Side-chain swaps in a nanobody against a DNA repair methyltransferase

The target was methylated-DNA--[protein]-cysteine S-methyltransferase from a Patescibacteria bacterium.

Target sequence: MNRFQYRVLKLTSEIPKGSITTYKILAEKLGTKAYKAVGSALKNNPTPIIIPCHRVVKSNGELGGFSSKVYRKEDLLREEGIEIKNNKIINFKERVYRF

Starting nanobody, numbered sequentially rather than by an antibody scheme: QVQLQESGGGLVQAGGSLTLSCAVSGLTVSPDIMGWFRQAPGKEREFVAAIVIRLDRTYYTDSVKGRFTISRDNAKNTVFLQMNSLKPEDTAVYYCAAVYFFEDEETGAYSIIQYWGQGTQVTVSS

The two are predicted to dock like this:
Amino acid sequence: MNRFQYRVLKLTSEIPKGSITTYKILAEKLGTKAYKAVGSALKNNPTPIIIPCHRVVKSNGELGGFSSKVYRKEDLLREEGIEIKNNKIINFKERVYRF
Amino acid sequence: QVQLQESGGGLVQAGGSLTLSCAVSGLTVSPDIMGWFRQAPGKEREFVAAIVIRLDRTYYTDSVKGRFTISRDNAKNTVFLQMNSLKPEDTAVYYCAAVYFFEDEETGAYSIIQYWGQGTQVTVSS
Repeated sequence: MNRFQYRVLKLTSEIPKGSITTYKILAEKLGTKAYKAVGSALKNNPTPIIIPCHRVVKSNGELGGFSSKVYRKEDLLREEGIEIKNNKIINFKERVYRF
Repeated sequence: QVQLQESGGGLVQAGGSLTLSCAVSGLTVSPDIMGWFRQAPGKEREFVAAIVIRLDRTYYTDSVKGRFTISRDNAKNTVFLQMNSLKPEDTAVYYCAAVYFFEDEETGAYSIIQYWGQGTQVTVSS
């Protein structure tokens, strides 16, 4: 994989259960505004769940995409104690993890 | 080459306990993440538990929370799954997984590789 995807996934592995971060926070931590490129890197996660790409959401609190044939992103987040209504995280700002 | 060896599986009655272990060999460096998955007959392999080694941070699927505990031996590349209050629904082949983050800044080579064990059978009778 390229260095950018590697760094995105390595940071993603640090997000604790019950917390989320955003594509924007990840991008800015890496010194870039390439938010779409962060999304693409997470889409190609070779080890979903173990590297918790489901914990990365949009800055407006919407869930965003998730690539799994077995799991739904909202189900994984709810299992972690995160409340979701109308595709948005409840108490979004309290859930945000910053590196 | 990296090899994962699970042990501790077997037949146990409902309400009983088992401890699974997974030893990782083939590299001198520790994995970055280790975890357990399970697969019941006719079902997809599902996540059970993981530990982020550097952070000593654990997480579990809801169906095992409060009953299963993942831990590690700091002196060895070994993780354990303590399984208590076992139910027939826990019957599955349990697979260990180890995730390594490989980087070489000199060559620009970056990879994230997940290795699987061969699995150990856990059978919980009613």

All structures and binding outcomes here were predicted by computation, not measured.

The first trial combined Glu105Leu, Tyr110Met and Ile112Tyr in the binder's CDR3 loop. Glu105 had formed a salt bridge with target Arg3. Tyr110 had hydrogen-bonded to the target's Met1 and Arg3 and packed against Arg3 and Tyr6, while Ile112 lay against its Met1, Tyr6, Leu9 and Ile51. Once these swaps were made, the predicted interaction was badly undermined, and the starting design remained the incumbent. No reliable complex emerged, so the cause was uncertain.

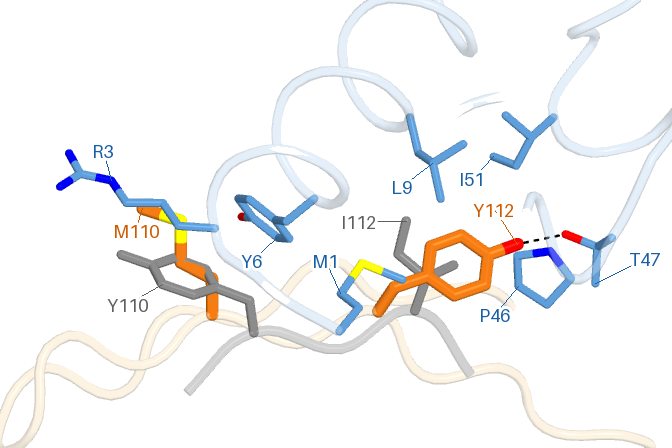
Ile112Tyr and Tyr110Met near target Met1, Arg3 and Tyr6, with old side chains gray, new ones orange and target residues blue. In every panel, a dashed line is a polar contact in that particular model; some don't hold up in repeat predictions, and the text doesn't count them.

Trial 2 made Tyr59His, Glu103Arg and Ile112Ser. In CDR2, Tyr59 had touched target Lys17 and hydrogen-bonded to the backbone of Ile49 and Ile50. In CDR3, Glu103 had hydrogen-bonded to target Tyr6 and paired with Lys10. For this variant, we would expect far weaker binding than the incumbent's. It could not be placed confidently; arginine may have repelled Lys10, and serine offered little hydrophobic surface.

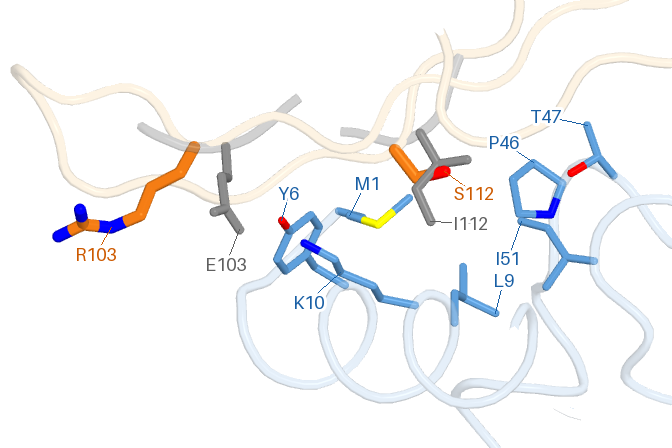
Ile112Ser and Glu103Arg near target Tyr6, Leu9 and Lys10.

Trial 3 joined Ile112Ser to Arg57Asp and Glu105Tyr. Arg57, in CDR2, had hydrogen-bonded to the backbone of target Glu14 and rested on Pro16. The modelled variant seemed to bind far less strongly than the incumbent. Its position was again unresolved, though aspartate near Glu14 and the loss of the acid facing Arg3 were plausible liabilities.

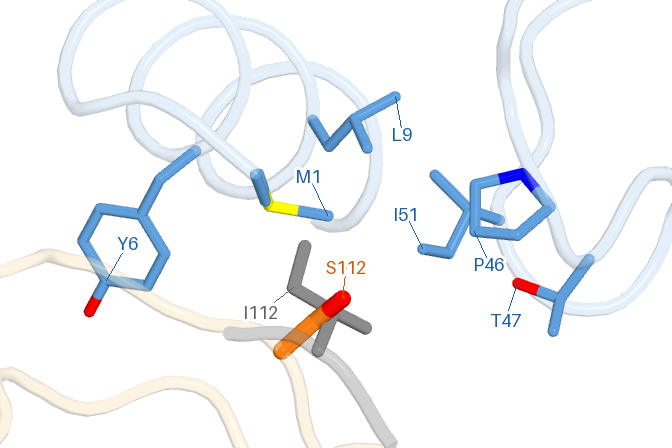
Ile112Ser near target Met1, Tyr6, Leu9 and Ile51.

Trial 4 made Phe102Trp, Glu103Leu and Ile112Leu, all in CDR3, where Phe102 had only grazed target Tyr6. After these swaps, the binder was predicted to bind much more loosely. No dependable arrangement was found. Leucine preserved the hydrophobicity of position 112, but changed its branching, and at 103 it could not pair with target Lys10.

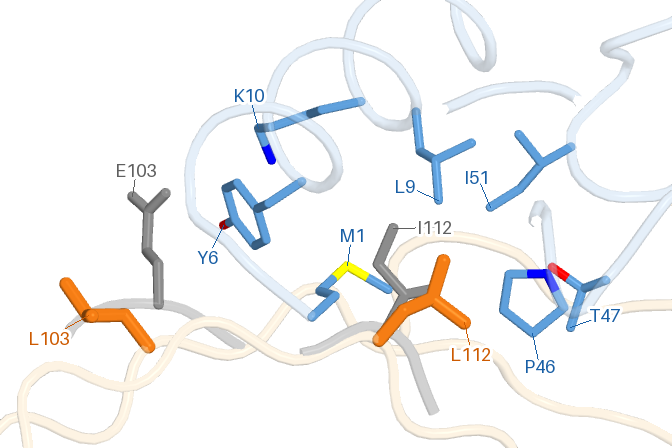
Ile112Leu and Glu103Leu near target Tyr6, Leu9 and Lys10.

Trial 5 made Leu55Phe, Glu103Asp and Tyr110Gln. Leu55, in CDR2, had packed against target Glu14. Once these were made, the modelled interaction was weakened. Phe55 kept that contact, but Asp103 only brushed target Tyr6, and Gln110 lost the hydrogen bonds to Met1 and Arg3. Aspartate has the charge of glutamate but is one carbon shorter, and probably could not reach target Lys10.

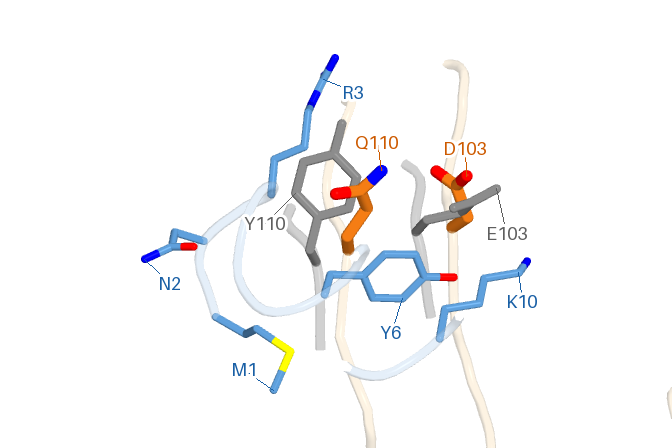
Tyr110Gln and Glu103Asp near target Arg3, Tyr6 and Lys10.

Trial 6 made Ile33Val, Tyr59Phe and Ile112Met. Ile33, in CDR1, had packed against target Ile50. Here we would expect much weaker binding than the incumbent's. No trustworthy complex showed why, although these conservative swaps together removed a carbon beside Ile50, a hydroxyl at 59 and the branched shape at 112.

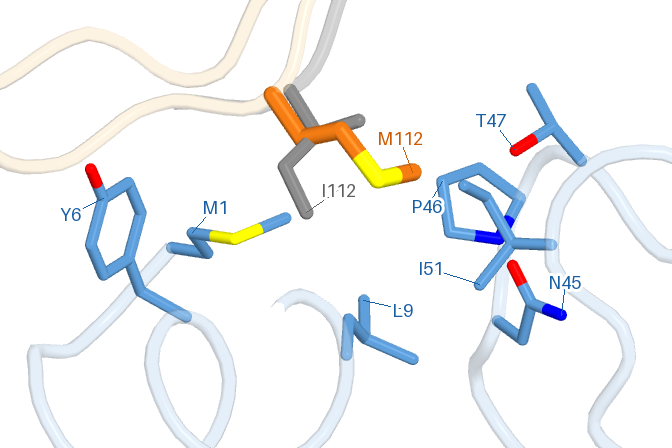
Ile112Met near target Met1, Tyr6, Leu9 and Ile51.

Trial 7 made Arg54Tyr, Val99Ile and Glu103Leu. Arg54, in CDR2, had formed a salt bridge with target Glu14, and Val99, in CDR3, had touched Ile50. In the prediction, this variant seemed to bind far less strongly. Tyr54 hydrogen-bonded to target Ser13 and Ile99 extended to Thr47, but Leu103 made no lasting contact. The gains apparently did not repay the lost salt bridges.

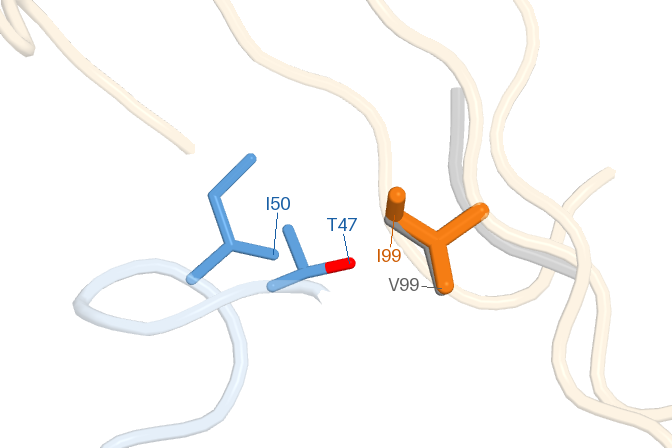
Val99Ile near target Thr47 and Ile50.

Trial 8 made Leu55Thr and Arg57Leu, at the positions facing target Glu14, together with Tyr110Trp. Afterward, the binder was expected to bind much more loosely. The complex was too uncertain to interpret, though the larger ring at 110 may have fitted poorly against target Arg3 and Tyr6.

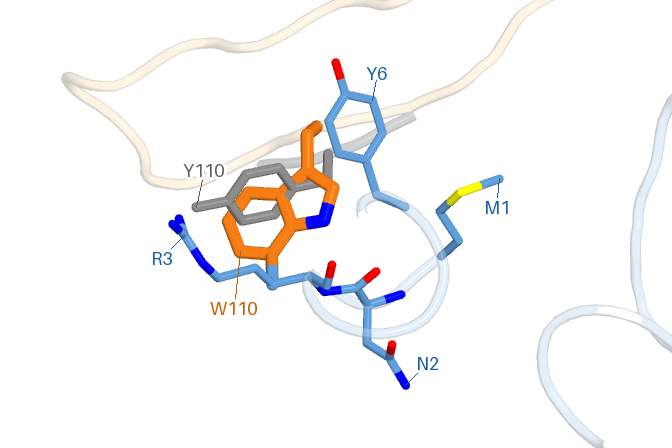
Tyr110Trp near target Met1, Arg3 and Tyr6.

Trial 9 made Leu55Trp, Phe102Glu and Gln114Ser. Gln114, in CDR3, had packed against target Thr47. Once these were made, the computed interaction was undermined. Ser114 hydrogen-bonded to Thr47 and Glu102 stayed peripheral, while Trp55 lost the contact with target Glu14. The new hydrogen bond perhaps did not make up for the lost packing.

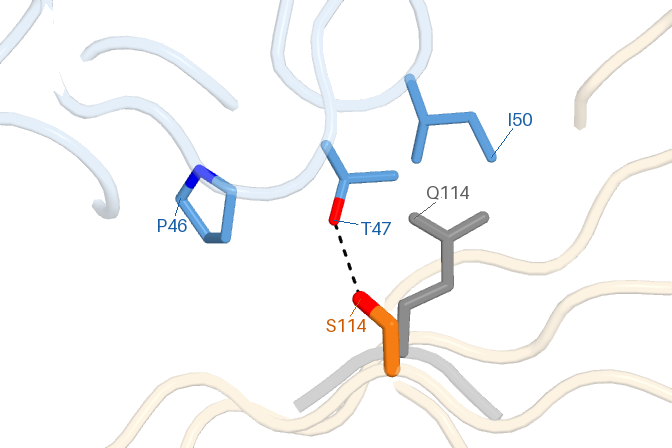
Gln114Ser near target Pro46, Thr47 and Ile50.

Trial 10 made Val52Tyr, Tyr110Phe and Gln114Leu. Val52, in CDR2, had scarcely reached target Ser13. For this variant, we would expect stronger binding, and it became the incumbent, carrying all three swaps forward. Tyr52 packed against target Ile50 and hydrogen-bonded to its backbone, a bond that Tyr59 gave up. Phe110 lost the hydrogen bond to target Arg3 but kept its packing and its backbone bond to Met1, and Leu114 lay against Thr47. Fuller packing around Ile50 may have helped, though no swap was tested alone.

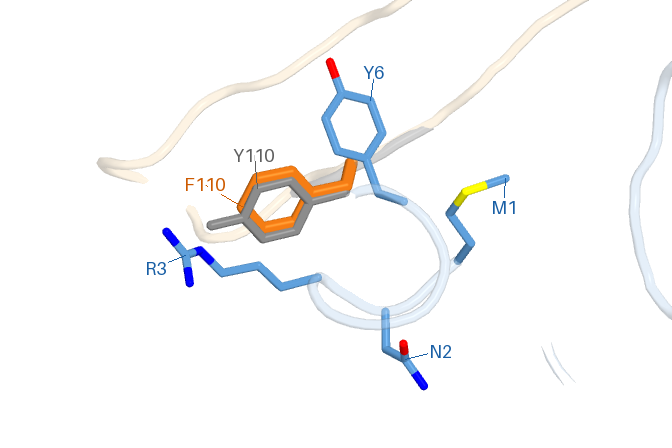
Tyr110Phe near target Met1, Arg3 and Tyr6.

Trial 11 made Tyr52Phe, Glu103Phe and Phe110Tyr, altering the contacts with target Ile50, Lys10 and Arg3. The modelled variant seemed to bind far less strongly than the new incumbent. Tyr110 regained its bond to Arg3, but Glu105 lost its salt bridge there. Phe52, lacking a hydroxyl, left Ile50 for target Ser13, and Phe103 found no stable partner. The polar groups removed at 52 and 103 were plausibly the main loss.

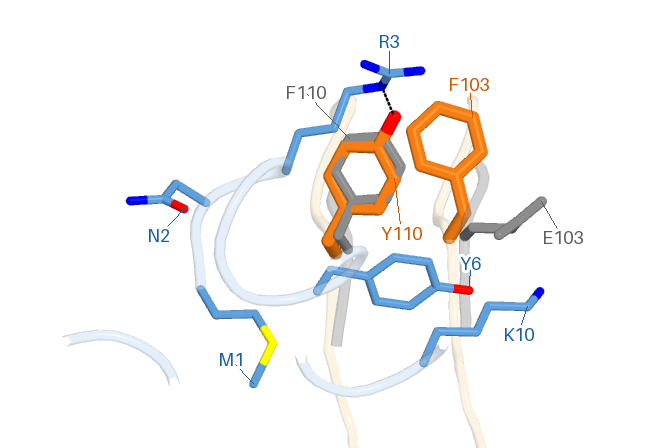
Phe110Tyr and Glu103Phe near target Arg3, Tyr6 and Lys10.

Trial 12 made Tyr59Arg, Phe110Leu and Leu114Phe, at positions that had packed against the target's Lys17, Arg3 and Tyr6, and Thr47, respectively. After these swaps, predicted binding was much looser. The binder could not be located with confidence, but arginine at 59 would have brought positive charge toward the target's Lys17 and Arg55.

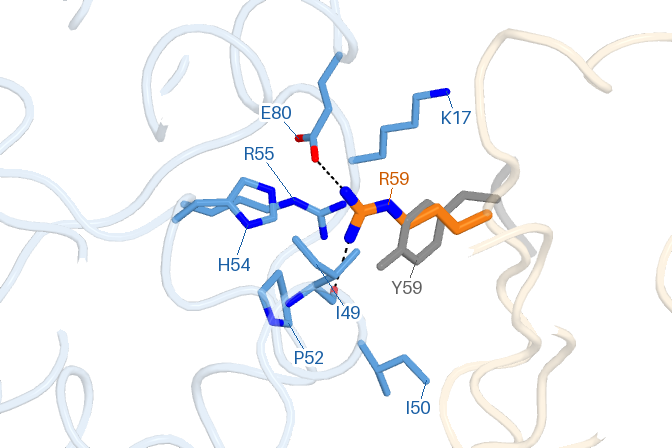
Tyr59Arg near target Lys17, Ile49, Ile50 and Arg55.

Trial 13 made Arg57Ser, Tyr59Asn and Phe110Tyr, changing the partners of target Glu14, Lys17 and Arg3. Once these were made, the predicted interaction was roughly preserved, and the incumbent was retained. Ser57 lost its hold on the target, while Asn59 hydrogen-bonded to Lys17 and Tyr110 to Arg3. Gains and losses may have cancelled; neither Arg57 nor a ring at 59 appeared indispensable.

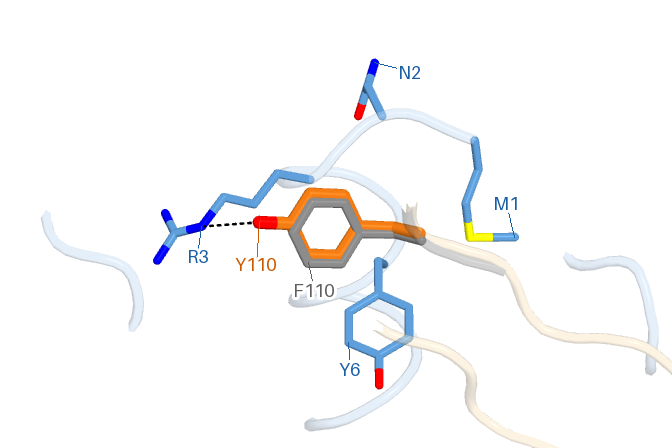
Phe110Tyr near target Met1, Asn2, Arg3 and Tyr6.

Trial 14 made Tyr59Phe, beside target Lys17, with Phe110Ser and Ile112Val, both beside Met1 and Tyr6. We would expect this variant to bind far more weakly. Phe59 added contact with target Glu80, but Ser110 touched only Tyr6, and Val112 exchanged Ile51 for Pro46. Glu103 shifted its salt bridge from target Lys10 to Arg3, suggesting that the smaller side chains let CDR3 settle differently.

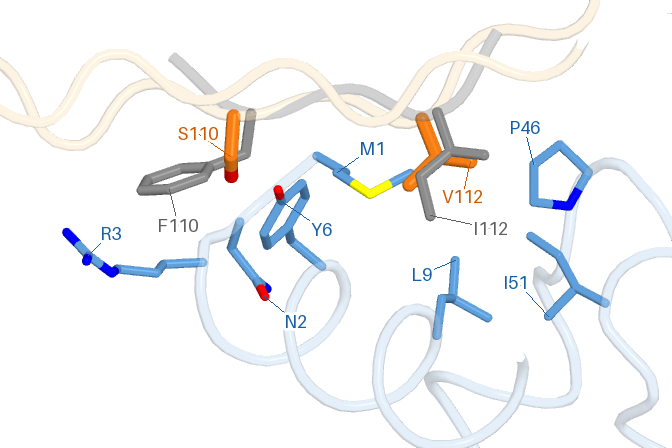
Ile112Val and Phe110Ser near target Met1, Tyr6, Leu9 and Ile51.

Trial 15 made Tyr52Phe, Phe110Leu and Leu114Gly, at positions contacting target Ile50, Tyr6 and Thr47. The computed variant seemed to bind far less strongly. Leu110 kept the ring's contacts, but Phe52 again left Ile50, Gly114 hardly met Thr47, and Glu105 lost its salt bridge to target Arg3. Weaker anchoring around Thr47 and Ile50 was one possible cause.

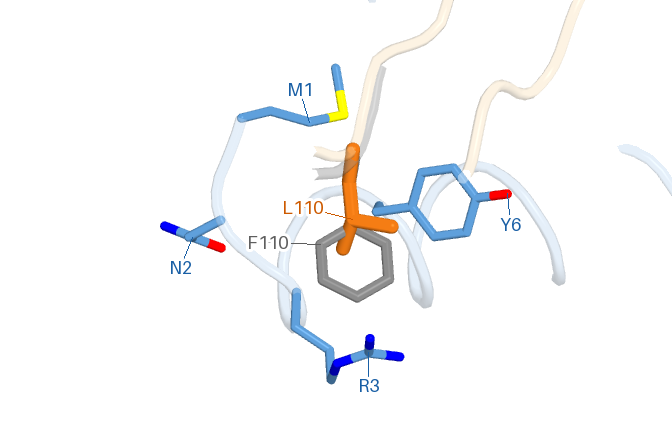
Phe110Leu near target Met1, Arg3 and Tyr6.

Trial 16 made Tyr59Phe, Phe101Trp and Glu103Ala. Phe101, in CDR3, had packed against the target's Tyr6, Lys10, Ser13 and Ile51. After these swaps, the binder was predicted to bind much more loosely. Trp101 added target Leu9 and Phe59 added Glu80, while Ala103 merely touched Tyr6. Extra packing apparently could not replace the glutamate's hydrogen bond and salt bridge.

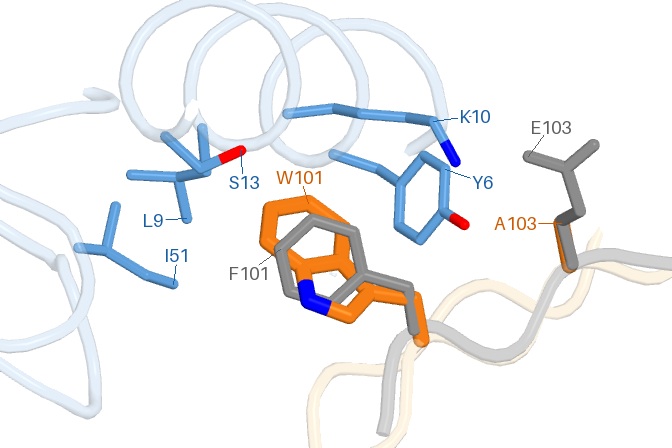
Phe101Trp and Glu103Ala near target Tyr6, Leu9 and Lys10.

Trial 17 made Tyr59Glu, Val99Leu and Ser111Ala. Tyr59 had rested on target Lys17 and Val99 on Ile50, while Ser111, in CDR3, had skimmed Met1 and Tyr6. Once these were made, the predicted interaction was strengthened, and all three passed into a new incumbent. Glu59 formed a salt bridge with target Arg55 and hydrogen-bonded to the backbone of Lys17. Leu99 spanned the target's Thr47, Ile50 and Ile51, Leu114 now reached Ile50, and Ala111 stayed marginal. Charge pairing and broader hydrophobic contact probably outweighed losses elsewhere, including Tyr52's packing on Ile50.

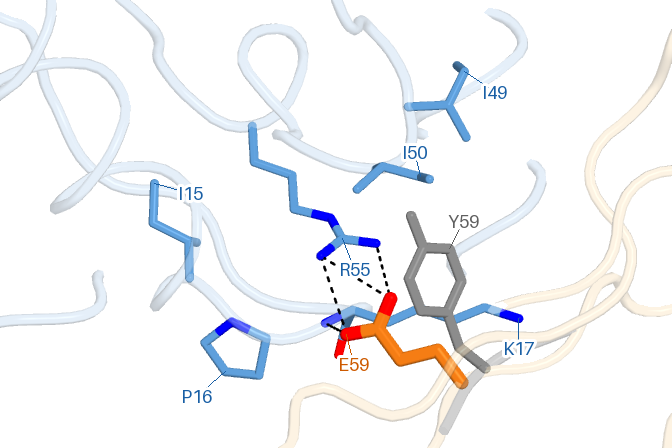
Tyr59Glu near target Lys17, Ile49, Ile50 and Arg55.

Trial 18 made Arg54Leu, Leu99Asp and Phe110Gln. Arg54 by then only skirted the target's Lys10 and Ser13, whereas the other two were well packed. For this variant, we would expect far weaker binding than the incumbent's. Leu54 made no consistent contact, Asp99 hydrogen-bonded to target Thr47 but lost Ile51, and Gln110 lost the backbone bond to Met1. Placing a charge against hydrophobic Ile50 was probably costly.

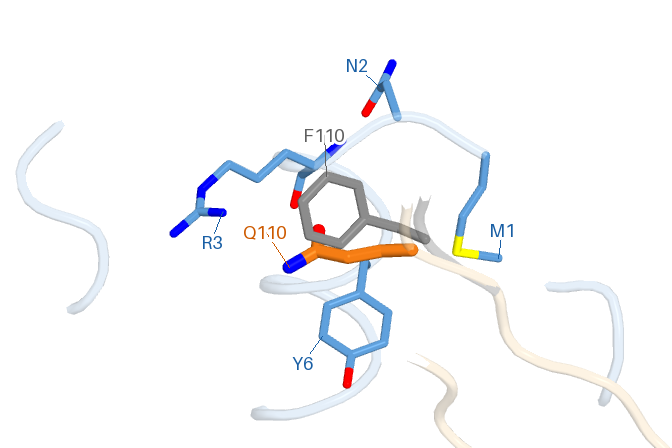
Phe110Gln near target Met1, Arg3 and Tyr6.

Trial 19 made Glu59Gln, Phe102Tyr and Ala111Val. Glu59 had engaged the target's Lys17 and Arg55, while the other two lay at the edge of the interface. The modelled variant seemed to bind less strongly and was set aside. Tyr102 and Val111 stayed peripheral, and Glu103 lost its hydrogen bond to target Tyr6. Gln59 kept only a hydrogen bond to Arg55, suggesting that the negative charge had contributed.

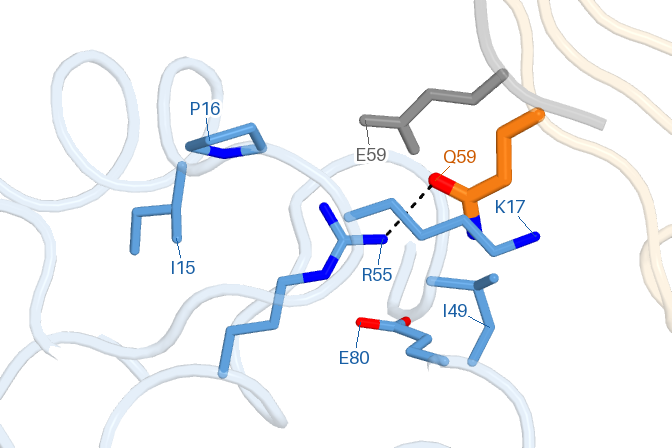
Glu59Gln near target Lys17 and Arg55.

The best design was therefore that of trial 17, carrying Val52Tyr, Tyr59Glu, Val99Leu, Tyr110Phe, Ser111Ala and Gln114Leu. It had a confidently modelled interface and was predicted to bind far better than the start.

Final sequence: QVQLQESGGGLVQAGGSLTLSCAVSGLTVSPDIMGWFRQAPGKEREFVAAIYIRLDRTEYTDSVKGRFTISRDNAKNTVFLQMNSLKPEDTAVYYCAALYFFEDEETGAFAIILYWGQGTQVTVSS

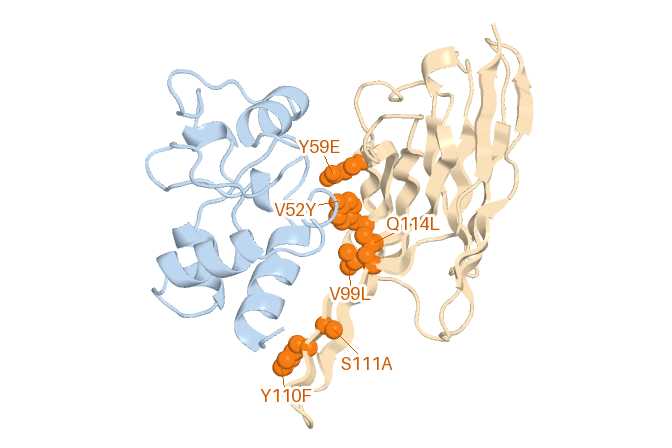
The final complex, with the target pale blue, the binder pale orange and side chains that differ from the start as orange spheres.

The predictions favored hydrophobic cover for the target's Thr47, Ile49, Ile50 and Ile51, supplied by binder Ile33, Phe37, Phe47, Leu99 and Leu114, with Tyr52 offering a hydroxyl to the Ile50 backbone. Along the target's N-terminal end and the helix bearing Tyr6, they favored Phe101, Ile112 and phenylalanine or tyrosine at 110. They also favored glutamates at binder positions 59, 103 and 105, facing target Arg55, Lys10 and Arg3. Every variant that replaced Glu103 or Ile112 fared worse, although each carried other swaps too.

With that same caution, the predictions argued against positive charge at 59 or 103, a shortened acid at 103, charge at 99, loss of the hydroxyl at 52, and small or polar substitutes for the ring at 110. Added contacts tended not to help when an existing salt bridge was lost with them.